Client: Here is the target, an AbiEii nucleotidyl transferase toxin from Microbacteriaceae: MTDTLHLDDTRTLADLRVYLQRAARIDDKAVRLIAGGGTLAAYAPVLYRRGLLDQSPTILGLRTFRAAPIDVFDRTVTPQSMVERIAALDGGERTDIRLTEKDEQAPWSGVSAPRDGWEKIALIDSVLLEHIAREGAAEIAEALPTNAGDHIVHNVRSAVWSRPVGESPLPGGAAFAAVGLGFLGQPEEIPLYRTANWLRLSSQRGHLLVKL

And here is the starting nanobody: AVQLQASGGGFVQPGGSLRLSCAASGFDLYRYGMGWFRQAPGKEREFVSAINSVIRKTYYADSVKGRFTISRDNSKNTVYLQMNSLRAEDTATYYCARSESGRAEKLLRAGGYDVWGQGTQVTVSS

The predicted pose of the binder on its target:
Amino acid sequence: MTDTLHLDDTRTLADLRVYLQRAARIDDKAVRLIAGGGTLAAYAPVLYRRGLLDQSPTILGLRTFRAAPIDVFDRTVTPQSMVERIAALDGGERTDIRLTEKDEQAPWSGVSAPRDGWEKIALIDSVLLEHIAREGAAEIAEALPTNAGDHIVHNVRSAVWSRPVGESPLPGGAAFAAVGLGFLGQPEEIPLYRTANWLRLSSQRGHLLVKL
Amino acid sequence: AVQLQASGGGFVQPGGSLRLSCAASGFDLYRYGMGWFRQAPGKEREFVSAINSVIRKTYYADSVKGRFTISRDNSKNTVYLQMNSLRAEDTATYYCARSESGRAEKLLRAGGYDVWGQGTQVTVSS
């Protein structure tokens, strides 16, 4: 009853480990791993609604990895549990990882971006994204008391990360996640796409998906 | 369009009170730092008061501490400045403004604000 992930090589395994460690620093509760067609898609939550009156956008990081075509699953796991299982493979050439038997509950895991209809609406300077990420993180740190409860933390994060980047509709939390998940490198212009109430910011290293 | 509209100014005797209002449109006020500044004729625009984002931490110029109170009403998308114990030196045009940042470094300076309202005149005279 336990799914197994088969990755191409140890470099892919190490890349997945690093991505999951980055995701855990943003939100350590769950990541969604979808395998099929020779690809593993790893979704990491950045911001999402925490109740009926919450108007926060849903912001998810997405990175893909090559995986065996036989791998077909849709699992929600803690990122740390996967990091630990990858660490247990140290010193060998094995690249298969047994997933945990139980899924985590994640309110955002039922949210799926459309596959079609994406139209390019802007190019966003990665230097601006880095600036927004730094300024927003500093604002949140300044605003929060040392032992703030989860409700207060979410409200402050939502207020800061829901602000648009420049004149685009992209929320600043996507900038934060692009930096934190390692999707930016050298200075470049990053395309922004829209379909219906969804946005996608796409670099060569990964995607930020936003449901407004 | 992002806009701020300040109102509530007028003539008042020393020791009197006024309440200024700043209505925001085109954005959710609670997500931003908000500030009040004032400018008397021939003087530079000076900081009066500010309120940061969701936790509503407030800041005041020393000259107004204890007399002025900044507040916001998120349901009305409006920030207020209650001005009590007014003095002749409080006479100025008062401006409200929005900052992209809730950080104290940005909120205490006019250069930290990206959207400005039209002014409302406050005159304190015998």
């Amino acid at each position: 009853m336990t799914d197994t992930l088969h990755l191409d090589d140890t470099r892919t395994l190490a890349d997945l480990r690093v991505y999951l460690q980055r995701a855990a620093r943003i939100d350590d509760k769950a990541v969604r791993l979808i395998a099929g067609g020779g690809t593993l898609a790893a979704y990491a939550p950045v911001l999402y609604r925490r109740g009926l009156l919450d108007q926060s956008p849903t912001i998810l990081g997405l990175r893909t990895f090559r995986a065996a075509p036989i791998d077909v699953f849709d699992r929600t796991v803690t990122p740390q549990s996967m990091v630990e299982r990858i660490a247990a493979l140290d010193g060998g050439e094995r690249t298969d990882i047994r997933l945990t038997e139980k899924d985590e509950q994640a309110p955002w895991s039922g949210v799926s971006a459309p596959r079609d209809g994406w139209e390019k609406i802007a190019l966003i300077d990665s230097v601006l994204l880095e600036h927004i990420a730094r300024e927003g993180a500093a604002e949140i740190a300044e605003a929060l008391p040392t032992n703030a409860g989860d409700h207060i933390v979410h409200n402050v994060r939502s207020a800061v990360w829901s602000r648009p980047v420049g004149e685009s509709p992209l929320p600043g939390g996507a900038a934060f996640a692009a930096v934190g998940l390692g999707f930016l490198g050298q200075p470049e212009e990053i395309p922004l796409y829209r379909t219906a109430n969804w946005l996608r910011l796409s670099s060569q290293r990964g995607h930020l998906l936003v449901k407004l | 369009a992002v806009q701020l509209q300040a109102s509530g100014g007028g003539f008042v005797q020393p020791g009197g009170s006024l309440r200024l209002s700043c209505a925001a449109s085109g954005f959710d006020l609670y997500r931003y730092g908000m500030g009040w500044f004032r400018q008397a004729p021939g003087k530079e625009r000076e900081f009066v008061s500010a309120i940061n984002s969701v936790i509503r931490k407030t800041y005041y110029a020393d000259s107004v501490k204890g007399r002025f109170t900044i507040s916001r009403d998120n349901s009305k998308n409006t920030v207020y400045l209650q001005m009590n114990s007014l003095r002749a030196e409080d006479t100025a045009t008062y401006y409200c403004a929005r900052s992209e940042s809730g950080r104290a470094e940005k909120l205490l300076r006019a250069g930290g604000y990206d959207v400005w309202g039209q002014g409302t005149q406050v005159t304190v005279s015998s």

Where do they meet?

Consultant: At a mostly helical site. One stretch of the target carries the acidic Glu135, Glu139 and Glu142, along with Ala138 and Ala143. Another presents Val156, Ala159, Val160 and Ser162, then runs into a loop at Arg163 and Pro164. Numbering is sequential along each chain, with no antibody scheme. Every structure and binding outcome here is computed, and none is measured.

Client: How would you describe the impact of the binder replacement Ala104Asp on binding?

Consultant: Strongly negative, the predictions say. Ala104, in CDR3, makes a backbone hydrogen bond to the target's Glu142. With aspartate, the design has no reliable pose. A carboxylate so near that glutamate would plausibly be repelled.

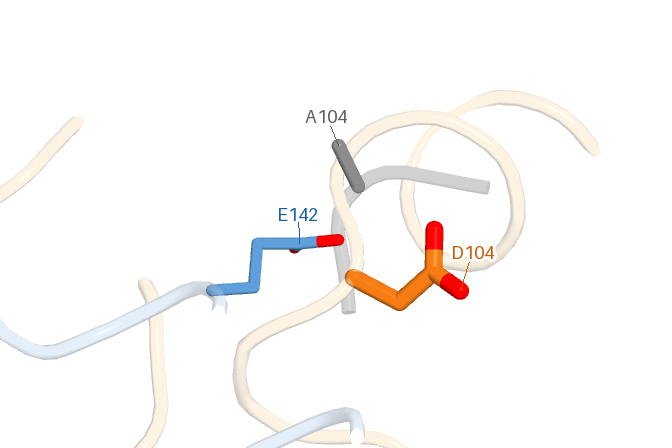
Ala104Asp overlaid on the earlier pose beside target Glu142, with the old side chain gray, the new one orange and target residues blue. Here and below, any dashes link polar atoms that lie close in one sampled model; only those that persist from model to model count as bonds in the text.

Client: Explain how Gly102Asn changes binding to the target.

Consultant: It sharply erodes predicted binding. The backbone of Gly102, also in CDR3, hydrogen-bonds to the target's Glu139, while the asparagine design cannot be placed with confidence. Glycine allows a close approach and unusual backbone angles, and this spot may need either.

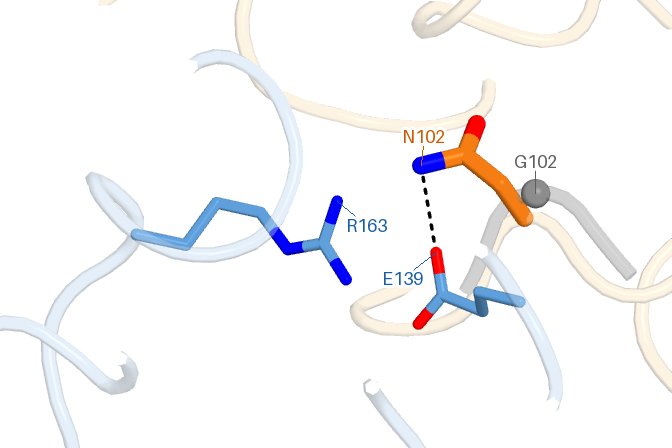
Gly102Asn with target Glu139 and Arg163.

Client: Would Gly102Arg make the binder better?

Consultant: Probably not; it is predicted to be far worse. A positive charge might seem a good partner for the target's Glu139, but the glycine's hydrogen-bonded arrangement gives way to an uncertain pose. Since neutral asparagine fares badly too, I infer that the limit is space or backbone shape.

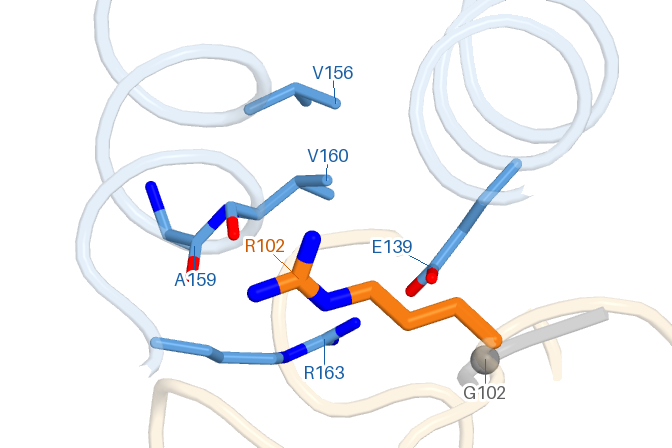
Gly102Arg overlaid on the earlier pose, with target Glu139, Val156, Ala159, Val160 and Arg163.

Client: Say whether Arg31Asn raises binding.

Consultant: It doesn't; it lowers predicted binding. Arg31, in CDR1, rests against the target's Ser162 and makes a backbone hydrogen bond to its Arg163. Asparagine may be too short to cover that surface, though this design has no dependable pose to check the idea against.

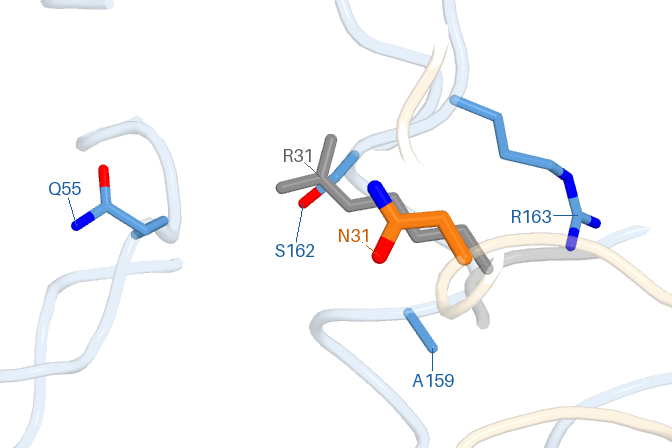
Arg31Asn with target Gln55, Ala159, Ser162 and Arg163.

Client: Rate Ala104Ser: helps, hurts, or neutral?

Consultant: Hurts, and badly, in the predictions. Alanine supports the backbone bond to the target's Glu142, whereas serine leaves the binder's placement unresolved. Serine is uncharged, so repulsion cannot explain both it and aspartate. The position seems to want something small and nonpolar.

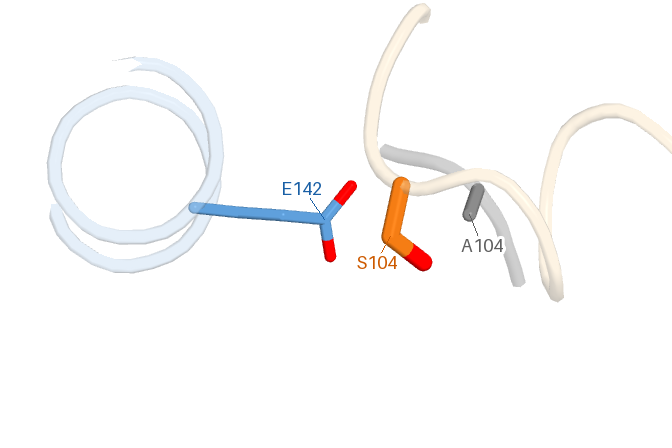
Ala104Ser overlaid on the earlier pose, with target Glu142.

Client: What is the impact of Arg31His on binding?

Consultant: Positive, going by the predictions. Histidine keeps the backbone bond to the target's Arg163, and its packing extends from Ser162 to Arg163 and Pro164. A compact, flat ring probably fits well where the helix becomes a loop. The binder's Val54 loses its contact with the target's Asn155, but the design still becomes the running best.

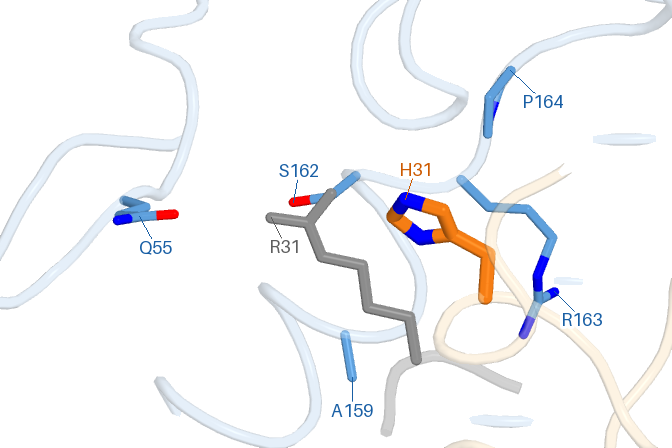
Arg31His with target Gln55, Ala159, Ser162, Arg163 and Pro164.

Client: With His31 kept, how does Tyr30Asn change binding?

Consultant: It erodes modelled binding. Tyr30, in CDR1, only grazes the target's Ala159, yet with asparagine no convincing pose emerges. So faint a contact does little to explain the drop.

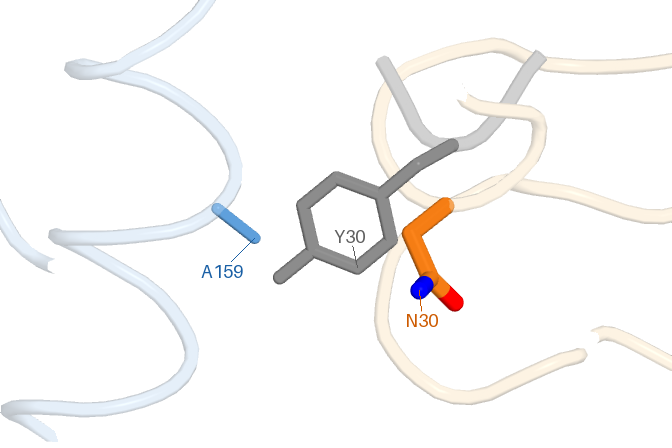
Tyr30Asn with target Ala159.

Client: Would Glu100Ser improve the binder?

Consultant: Probably, yes; it is predicted to bind better. Either residue at this CDR3 position makes a backbone hydrogen bond to the target's Arg163, so the contacts don't explain the gain. Shedding a negative charge may help against a site rich in glutamates. The running best is now Arg31His/Glu100Ser.

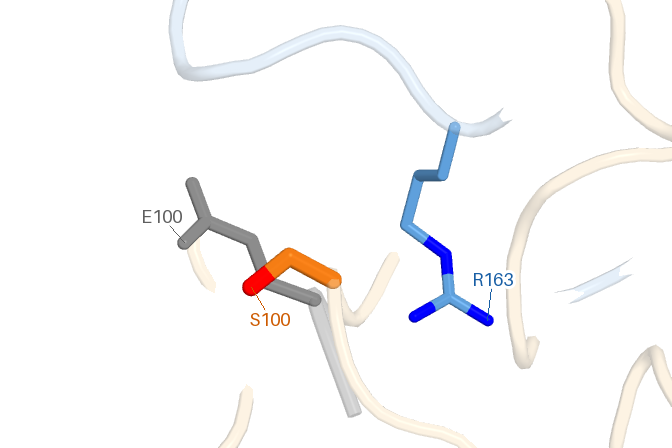
Glu100Ser with target Arg163.

Client: Does Arg103Asn raise binding?

Consultant: It doesn't; computed binding falls steeply. In the running best, Arg103 of CDR3 forms salt bridges with the target's Glu135 and Glu142 and lies along Ala138 and Glu139. The asparagine design has no trustworthy pose. Arginine's length and positive charge both appear suited to this acidic helix, and asparagine offers neither.

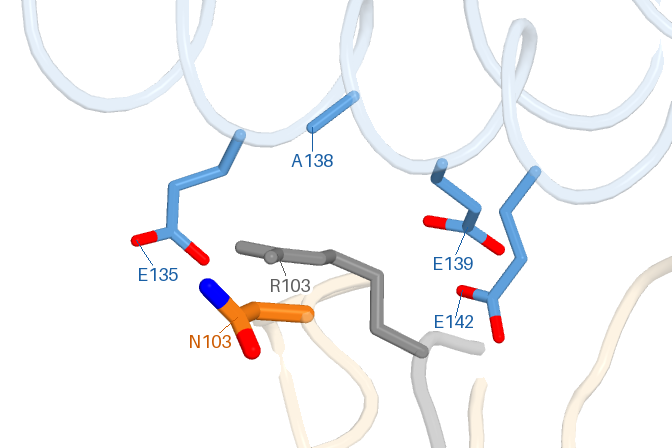
Arg103Asn with target Glu135, Ala138, Glu139 and Glu142.

Client: How do you rate Tyr30Lys: helps, hurts, or neutral?

Consultant: Helps, by a large predicted margin. Tyrosine just brushes the target's Ala159 and lysine holds no lasting contact, so direct contacts don't account for it. Merely removing the ring is an unlikely cause, because asparagine does that and fares worse. Longer-range attraction between lysine and the acidic site is one possibility. The running best becomes Tyr30Lys/Arg31His/Glu100Ser.

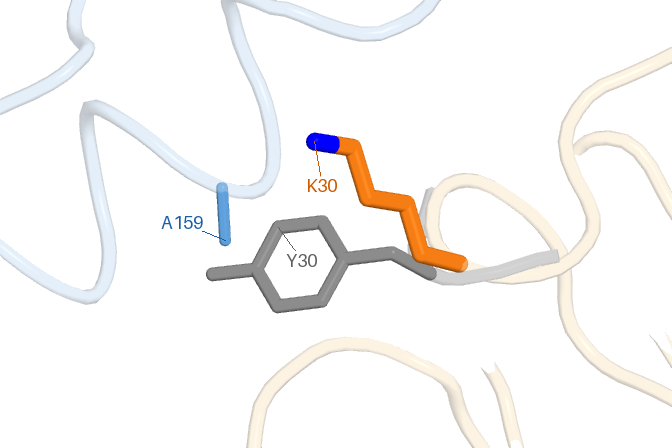
Tyr30Lys with target Ala159.

Client: With Lys30 in place, how would you describe the impact of Arg103Asn?

Consultant: Strongly negative again, as modelled. Asparagine makes a hydrogen bond to the target's Glu135, in place of arginine's salt bridges to Glu135 and Glu142 and its packing along the helix. The binder's neighbouring Ala104 also loses its backbone bond to Glu142, which suggests that arginine helps seat this part of CDR3.

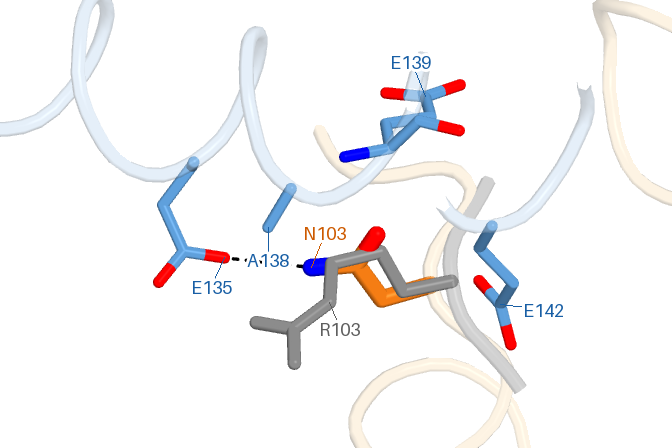
Arg103Asn in the Lys30 design, with target Glu135, Ala138, Glu139 and Glu142.

Client: Briefly, what does Tyr32Val do to binding?

Consultant: It greatly weakens predicted binding. Tyr32, in CDR1, lies against the target's Arg163, and aromatic rings make good partners for arginine's flat, charged end. Valine makes no persistent contact, presumably for lack of reach. The salt bridge from the binder's Arg103 to the target's Glu142 disappears too.

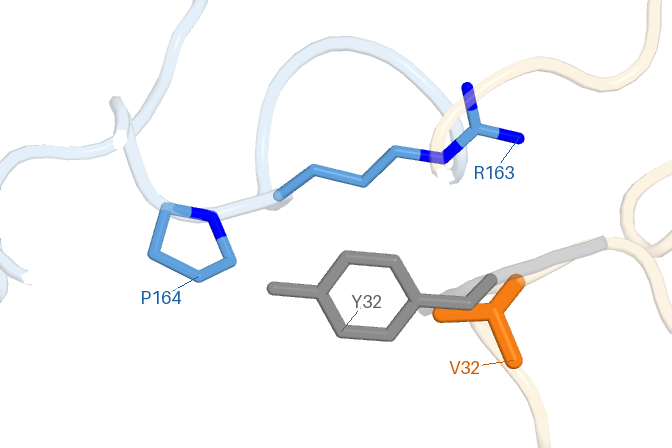
Tyr32Val with target Arg163 and Pro164.

Client: Would His31Tyr make the binder better?

Consultant: Probably not; it looks worse in the predictions. Both rings touch the target's Ser162, Arg163 and Pro164, and the backbone bond to Arg163 remains, so the contacts leave the difference unexplained. Histidine's smaller ring may simply fit more comfortably.

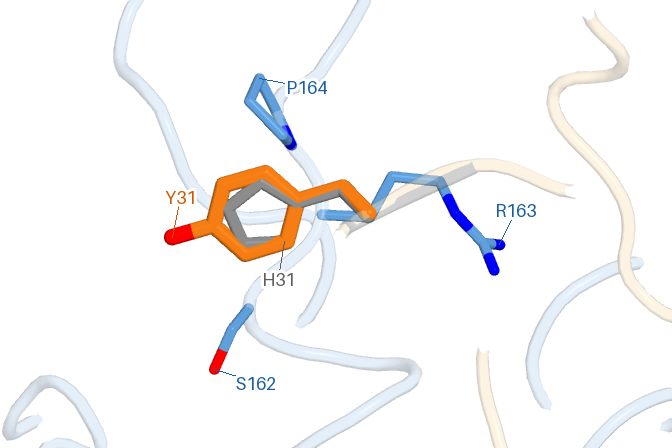
His31Tyr with target Ser162, Arg163 and Pro164.

Client: Say whether Ile55Gly raises binding.

Consultant: It doesn't; expected binding is far lower. Ile55, in CDR2, makes a hydrophobic contact with the target's Ala143, which glycine has no side chain to supply. The binder's Ser53 gains a hydrogen bond to target Glu139, but its Val54 comes away from target Ala159 and its Arg103 loses the salt bridge to Glu142. Isoleucine may brace the wider interface, and glycine may also loosen the loop.

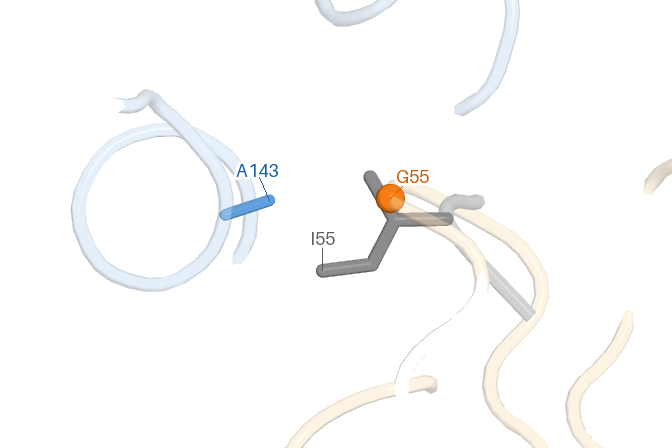
Ile55Gly with target Ala143.

Client: Rate Ser100Asp: helps, hurts, or neutral?

Consultant: Hurts, according to the predictions. The backbone bond to the target's Arg163 survives, so again the contacts offer no reason. Both glutamate and the shorter aspartate trail serine here, which points to negative charge as the likelier problem than length.

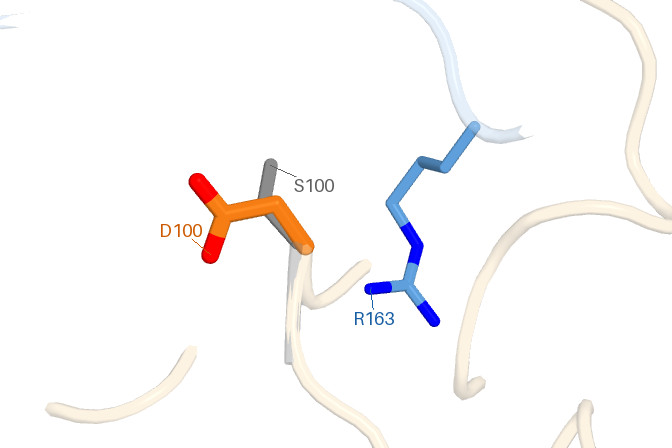
Ser100Asp with target Arg163.

Client: Which design ranks highest overall?

Consultant: Tyr30Lys/Arg31His/Glu100Ser, which has a confidently modelled interface and is predicted to bind far better than the start. Its sequence is: AVQLQASGGGFVQPGGSLRLSCAASGFDLKHYGMGWFRQAPGKEREFVSAINSVIRKTYYADSVKGRFTISRDNSKNTVYLQMNSLRAEDTATYYCARSSSGRAEKLLRAGGYDVWGQGTQVTVSS

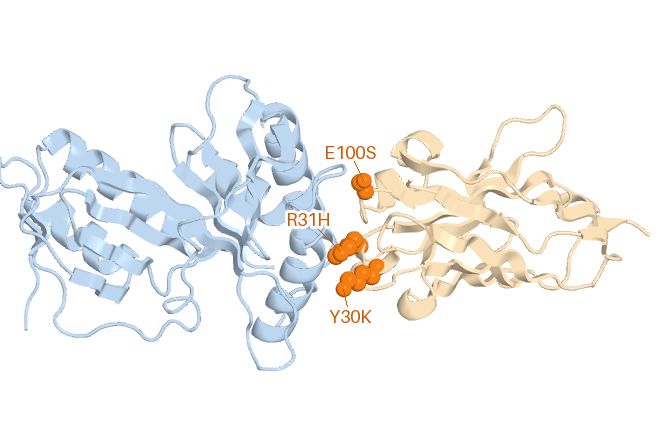
The whole final complex, with the target pale blue, the binder pale orange, and the side chains from Tyr30Lys/Arg31His/Glu100Ser as orange spheres.

Client: So what does this target want from a binder?

Consultant: Along the target's acidic helix, the predictions favor a long, positive Arg103 in the binder, flanked by Gly102 and a small, nonpolar Ala104, which make backbone bonds to target Glu139 and Glu142. Around the target's Arg163, they favor a compact ring at His31, an aromatic Tyr32 and a small, neutral Ser100, with the binder's Ser53 adding a hydrogen bond.

Hydrophobic contact comes from CDR2, with Ile55 against target Ala143 and Val54 against target Val156, Ala159 and Val160, although no replacement tests Ser53 or Val54. Lysine is favored at binder position 30, perhaps for its charge, despite having no fixed partner.

The predictions argue against acidic residues at binder positions 100 and 104, even a small polar group at 104, added bulk at 102, and asparagine at 30 or 31. They also prefer histidine to tyrosine at 31, and strongly disfavor cutting back Tyr32, Ile55 or Arg103.